User: What is the target, and where does the binder sit?

Expert: It is a Nudix hydrolase domain-containing protein from the Patescibacteria group. The site spans a loop, a short helical stretch and neighbouring strands.

User: These are the starting sequences.

Target: MNKNLVLVSGAIVFREQHNKPEWFLIKHQDDDVWEIPKVTVRRGESSVRAALRMMGEKAFMTTRVLEEVGRAGGVTNINGKIVPQRYLYYLMLSKSFAKDIIGFPDANWFDYSQTVKKLSSKREKTMLKEARGVYKKWKKERKAKKKNP

Binder, a 65-residue minibinder: EEYNEEEFFRLLFGLVGLYNAAQDAGLPDEQDEAMEIIDALENGDDDYETTQRRLEDLARRFAAQ

Predicted starting complex, target first:
């Protein structure tokens, strides 16, 4: 990877309720803005490890990375310098959910249409749309695997 | 080695599959090894050929469990 690039790992986490997916969003208390959980990838850490670590540490949630959803570029400011930034988004299945979410000020699960409405970022709306497509493909493959193990 | 997006993600999700399988089987050493290989791939410490060999070696040892 490019050493001058800041990697951000985004966790597009779903759970299944009544045979339909619900999507996990967090809200920062300061601006009432819902977003996909994301974390800067540490040195020596993969983006996959970073997503799992974030969900385990901040949401007390055991998750499973299933598929890549998409990538996006950007810039960030580090010590007065404009540095390129790259977002990596993964589709993740919630294997459990914690009663108390300690590391996020507010968090909730929403159906697809509510999730799209709550996201303010065009990037994250696009990623959610892609994630739904990836989810449908994953679900079809899982059904086929059960039928023909 | 020149970056190849298709090969990178093919290897990555082969290893993620092994990581998930090891977790389900309660095999923490194999789970940790899968993640170490993922780290090495993404950090550029291993090329694709090395990553493929490590993936195959881990898969064989996992299947022997």
């Amino acid at each position: 990877m490019n050493k001058n690039l800041v990697l951000v790992s985004g966790a597009i986490v779903f759970r299944e309720q009544h045979n339909k997916p619900e999507w996990f969003l967090i809200k920062h208390q300061d601006d009432d803005v819902w977003e996909i959980p994301k974390v800067t990838v540490r040195r020596g850490e993969s983006s996959v490890r970073a997503a799992l670590r974030m969900m385990g540490e901040k949401a007390f949630m055991t998750t499973r990375v299933l598929e890549e959803v998409g990538r996006a570029g950007g810039v960030t400011n580090i010590n007065g310098k404009i540095v390129p930034q790259r977002y990596l988004y993964y589709l993740m299945l919630s294997k459990s959910f914690a009663k108390d979410i300690i590391g996020f000020p507010d968090a909730n699960w929403f159906d697809y249409s509510q999730t799209v409405k709550k996201l303010s970022s065009k990037r994250e709306k696009t990623m959610l749309k892609e994630a739904r497509g990836v989810y449908k493909k994953w679900k079809k493959e899982r059904k086929a695997k059960k039928k023909n193990p | 080695e020149e970056y190849n997006e298709e090969e990178f993600f093919r290897l990555l999700f082969g290893l993620v599959g092994l990581y998930n399988a090891a977790q389900d089987a309660g095999l923490p050493d194999e789970q940790d090894e899968a993640m170490e290989i993922i780290d090495a791939l993404e950090n550029g410490d291993d090329d694709y050929e090395t990553t493929q060999r490590r993936l195959e070696d881990l898969a064989r040892r996992f299947a022997a469990q």

Expert: All structures and binding changes here are computed, not measured. The binder's first helix runs along target residues R64 to R71, while its second meets G44 to R49.

User: What is the expected affinity change for the Y3F+E5Y+N43A variant?

Expert: A decrease. Binder position 5 trades its salt bridge with target R71 for a hydrogen bond to R86, and A43 loses asparagine's contact with target G44. Either loss could matter.

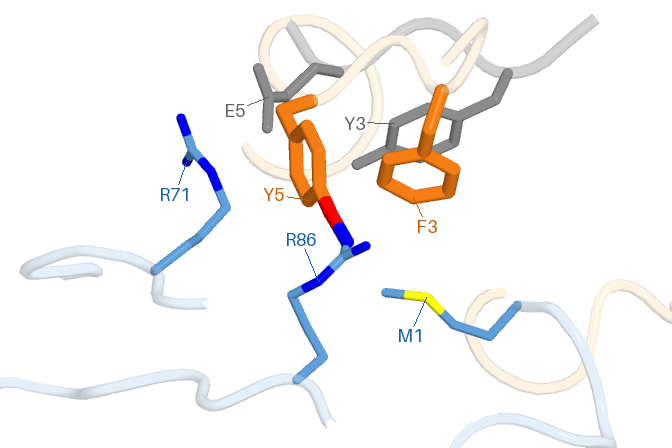
E5Y and Y3F with target M1, R71 and R86; old side chains are gray, new ones orange and target residues blue. In every panel, a dashed line is a polar contact in that particular model; the discussion ignores those that don't recur across predictions.

User: Can Y3F+E5P+F13S out-bind the running best, still the starting design?

Expert: No, it is predicted to fall far short. Binder F13 lay across target V65 to E68 and Y90, and serine keeps none of that. P5 also gives up the salt bridge, although F3 now meets target R71.

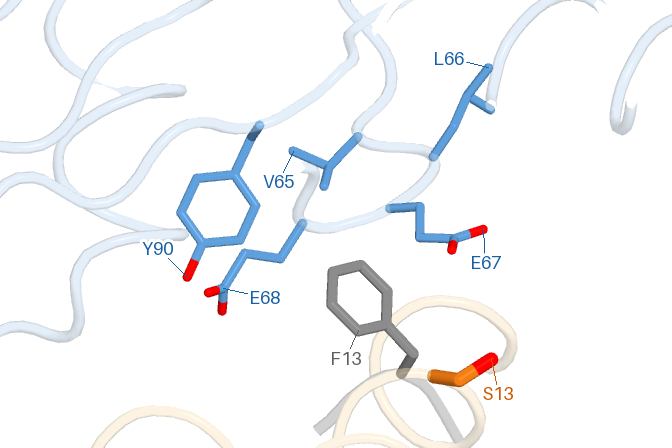
F13S with target V65 to E68 and Y90.

User: Would E5Y+F13S+E49A hurt how this binder sticks?

Expert: Yes, it's predicted to hurt badly. Binder Y5 rests against target R71 and R86, but the salt bridge and the broad F13 contact are again gone. Binder position 49 stays off the interface.

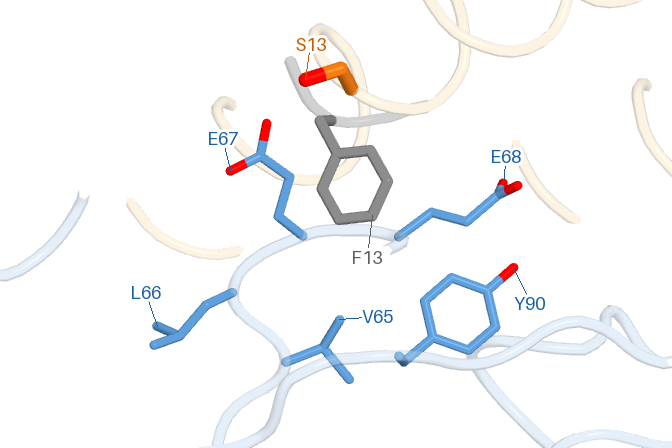
F13S with target V65 to E68 and Y90.

User: Should I expect Y3F+F9L+E49A to leave binding intact, or change it?

Expert: Expect a change for the better, making this the running best. In the first helix, the smaller L9 keeps target E68 but releases R71, which F3 grazes. Binder E5 now sits near the like-charged target E68. These contacts don't readily explain the gain.

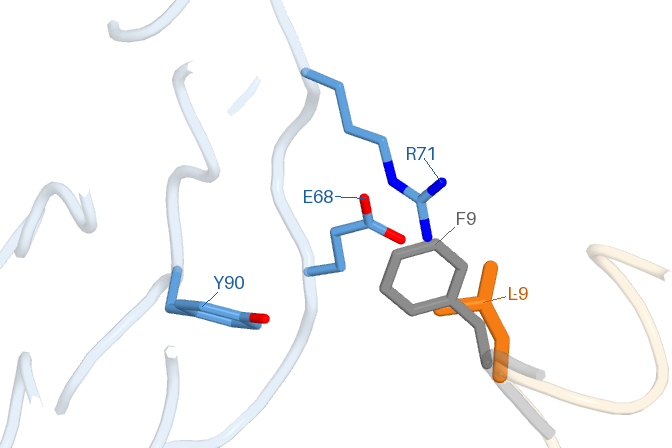
F9L with target E68, R71 and Y90.

User: State whether E5Y+F13S+V16I is favourable or unfavourable.

Expert: Favourable in the prediction, so all three mutations carry forward. Binder Y5 hydrogen-bonds to target E68 and lies against E68 and R71, plausibly relieving the charge repulsion. I16 keeps target V65, and I38 picks up V48. S13 makes no lasting contact, so losing that ring is evidently tolerable in this combination.

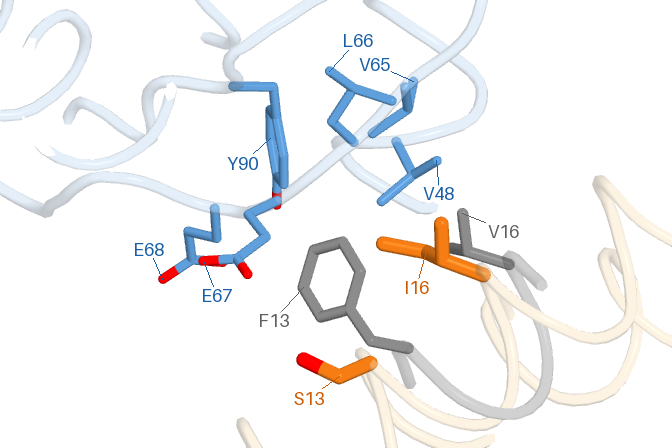
F13S and V16I with target V48, V65 to E68 and Y90.

User: Tighter or looser after I16T+N20F?

Expert: Predicted to be much looser, with no reliable placement of the binder. Threonine puts a polar group where isoleucine met target V65, and phenylalanine cannot make N20's hydrogen bond to that residue's backbone. Either might be responsible.

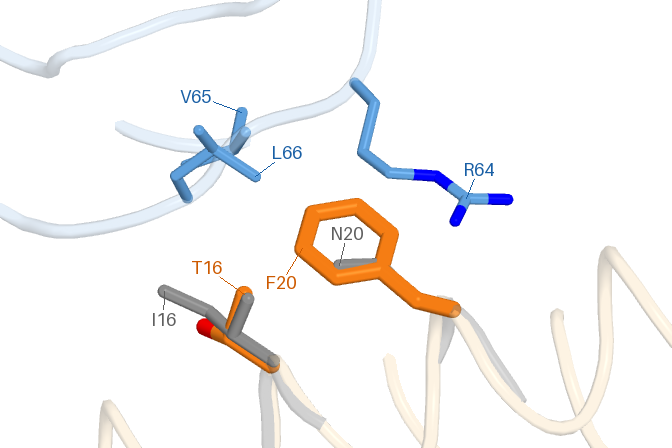
N20F and I16T, laid onto the earlier design's pose, with target R64, V65 and L66.

User: What affinity change is expected for Y5T+F8W+I38Q?

Expert: A large predicted decrease. Binder T5 loses the hydrogen bond to target E68, and Q38 brings a polar amide against the hydrophobic target V48. W8 leans on target R71, apparently without compensating.

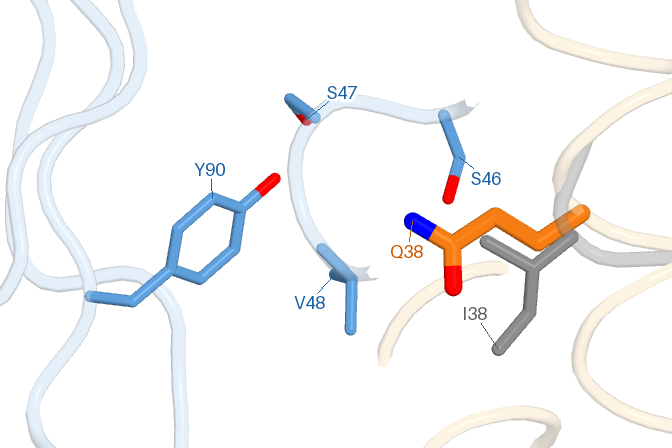
I38Q with target S46, S47, V48 and Y90.

User: Can Y19K+D39Y out-bind the running best?

Expert: No, it falls far short in the prediction, and its position on the target is uncertain. Binder Y19 covered target L52, while D39 hydrogen-bonded to S46 and paired with R49. Lysine probably covers leucine poorly, and tyrosine lacks aspartate's charge.

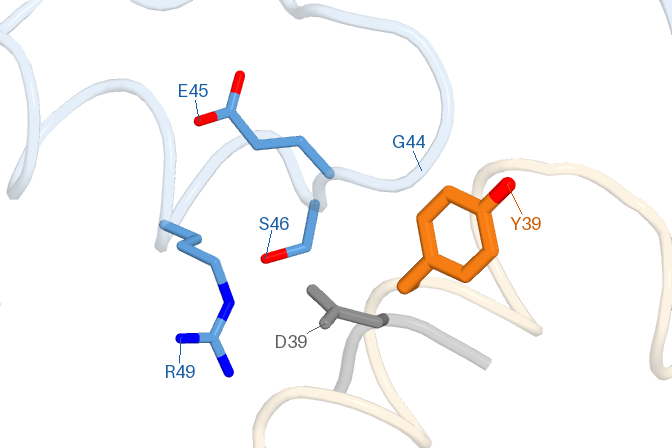
D39Y with target G44, E45, S46 and R49.

User: Would Y5D+M35W+D39W hurt binding?

Expert: Yes, severely by prediction, and no trustworthy complex emerges. D5 could restore repulsion with target E68. The tryptophans may crowd the second helix, where binder M35 fitted against target V48 and R49 and D39 made its polar bonds.

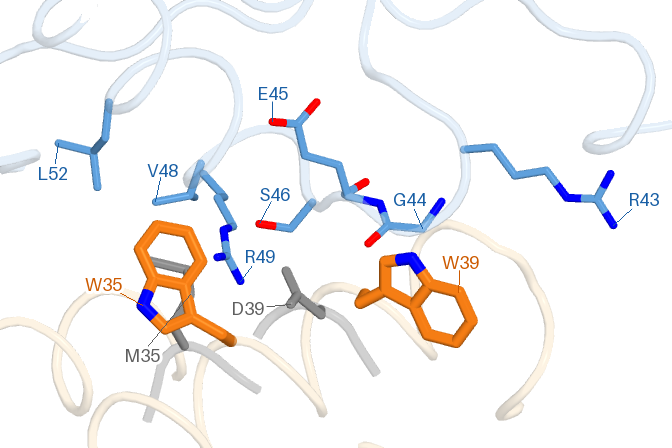
D39W and M35W with target R43 to S46, V48, R49 and L52.

User: Should I expect L12Y+M35Y to leave binding intact?

Expert: No, expect a change much for the worse, with the docking left in doubt. Binder L12 only brushed target V48, E68 and Y90, and flexible M35 lay against V48 and R49. Rigid rings may not fit one or both places.

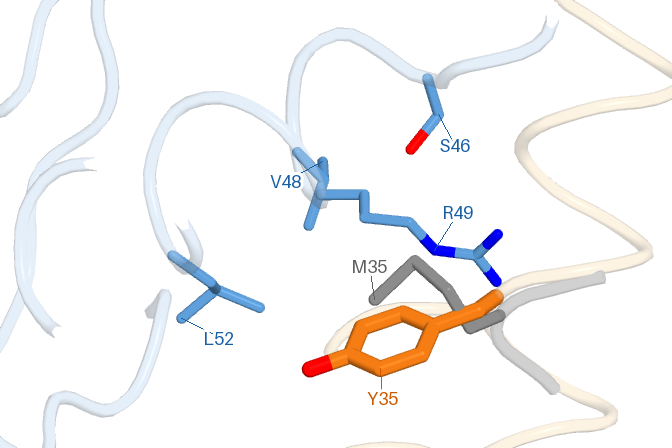
M35Y with target S46, V48, R49 and L52.

User: Is Y5K+L12I+E36D favourable or unfavourable?

Expert: Unfavourable, as modelled. Lysine might seem a match for target E68, yet K5 holds no stable contact, and neither does I12. Binder D36 gains a salt bridge with target R49, which seemingly doesn't make up for the lost tyrosine.

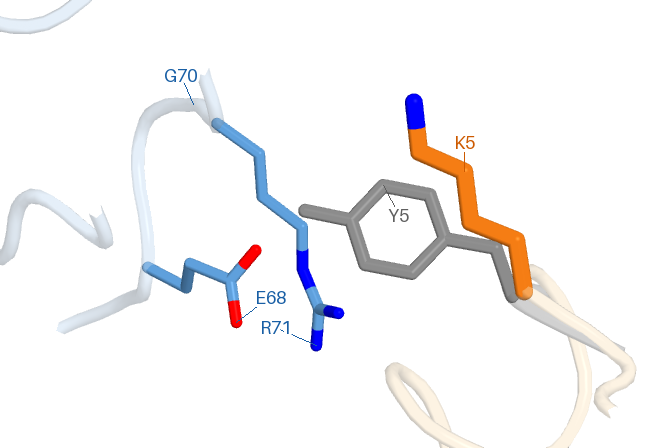
Y5K with target E68, G70 and R71.

User: Tighter or looser after Y5N+I16V+E42L?

Expert: Far looser, in the prediction. Binder L42 touches target S46 and V48 but cannot make glutamate's hydrogen bonds to S47. V16 still meets target V65, but N5 disengages, Y19 leaves L52, and D39 loses its bond to the S46 backbone.

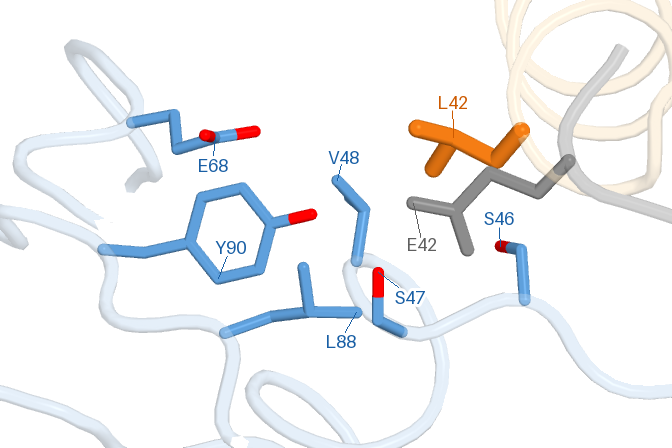
E42L with target S46, S47, V48, E68, L88 and Y90.

User: What is the expected affinity change for M35Y+E36D+D39Q?

Expert: A large decrease. Binder Q39 lies along target G44 to S46 without aspartate's hydrogen bonds or salt bridge, suggesting that contact alone is no substitute. Y35 keeps target R49 but loses V48, and D36 doesn't engage this time.

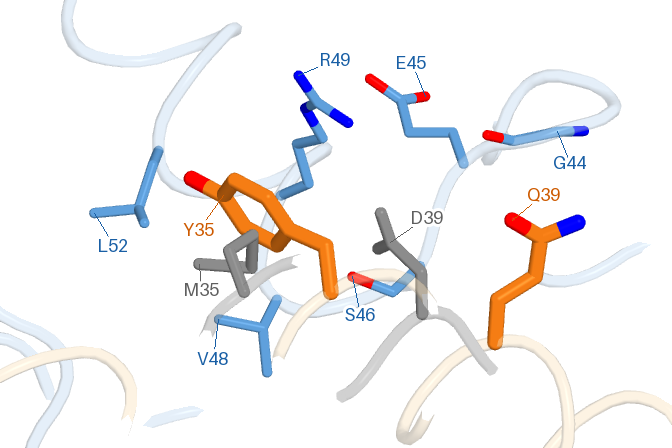
D39Q and M35Y with target G44, E45, S46, V48, R49 and L52.

User: Can Y19W+M35Y+D39Y out-bind the running best?

Expert: No, it is predicted to fall far short, with no dependable binding geometry. Larger rings replace the binder side chains that met target L52, V48, R49 and S46. Crowding and the lost D39 charge are both plausible causes.

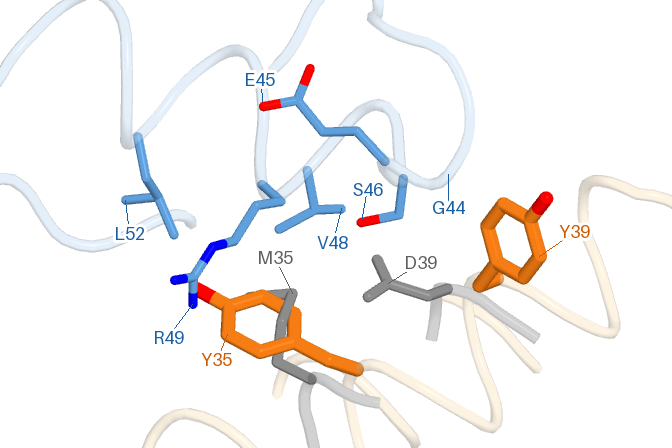
D39Y and M35Y with target G44, E45, S46, V48, R49 and L52.

User: Would E1Q+F3Y+Y5E hurt binding?

Expert: Yes, it's predicted to hurt. Binder Y3 gains a hydrogen bond to target R71, but E5 keeps none of tyrosine's hold on E68 and R71, the likelier cause. Q1 stays clear of the target.

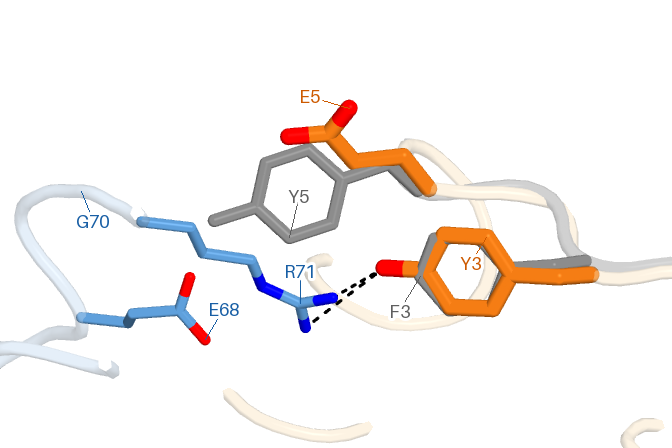
Y5E and F3Y with target E68, G70 and R71.

User: Should I expect F8Y+Q23E to leave binding intact, or change it?

Expert: Expect it to change for the better, and both mutations are kept. Binder Q23 only skimmed target R64, whereas E23 forms salt bridges with R64 and K95. Y8 grazes target E68 and R71 as F8 did, so the new charge is the likelier contributor, though it isn't tested alone.

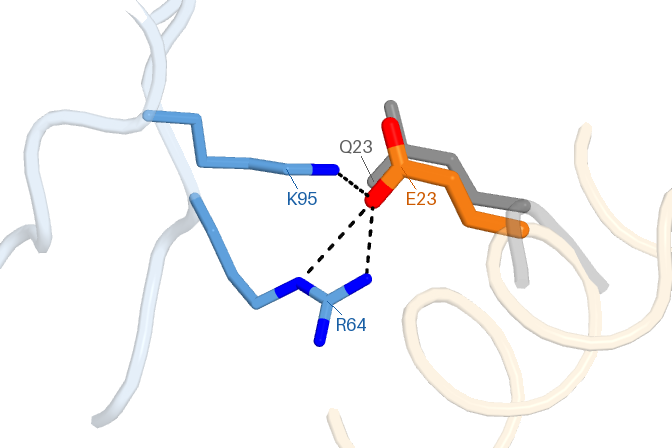
Q23E with target R64 and K95.

User: Which design is best overall?

Expert: That last variant, which is predicted to bind far better than the start and has a confidently modelled interface. It carries Y3F+E5Y+F8Y+F9L+F13S+V16I+Q23E+E49A.

Final binder: EEFNYEEYLRLLSGLIGLYNAAEDAGLPDEQDEAMEIIDALENGDDDYATTQRRLEDLARRFAAQ

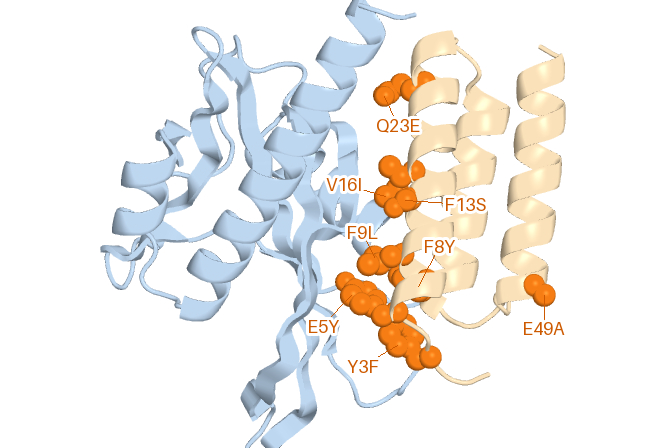
The final complex, with the target pale blue, the binder pale orange and side chains that differ from the start as orange spheres.

User: What does this target want from a binder?

Expert: On the binder's first helix, the predictions favour tyrosine at 5 against target E68 and R71, once L9 is present. They favour aliphatic side chains at 9, 12 and 16 along target V65 to E68, Y19 over L52, and N20 bonding to the V65 backbone. Acids at binder 23 and 24 suit target R64, with E23 also reaching K95.

On the second helix, they favour hydrophobic M35 and I38 against target V48, D39 for S46 and R49, E42 for S47, and N43 for G44.

They disfavour rings at binder 35 and 39, losing the acid at 39 or 42, and replacing Y5 with a small or charged residue. Every mutation comes in combination, so these preferences are inferences, and F13S shows how much the outcome can depend on the accompanying changes.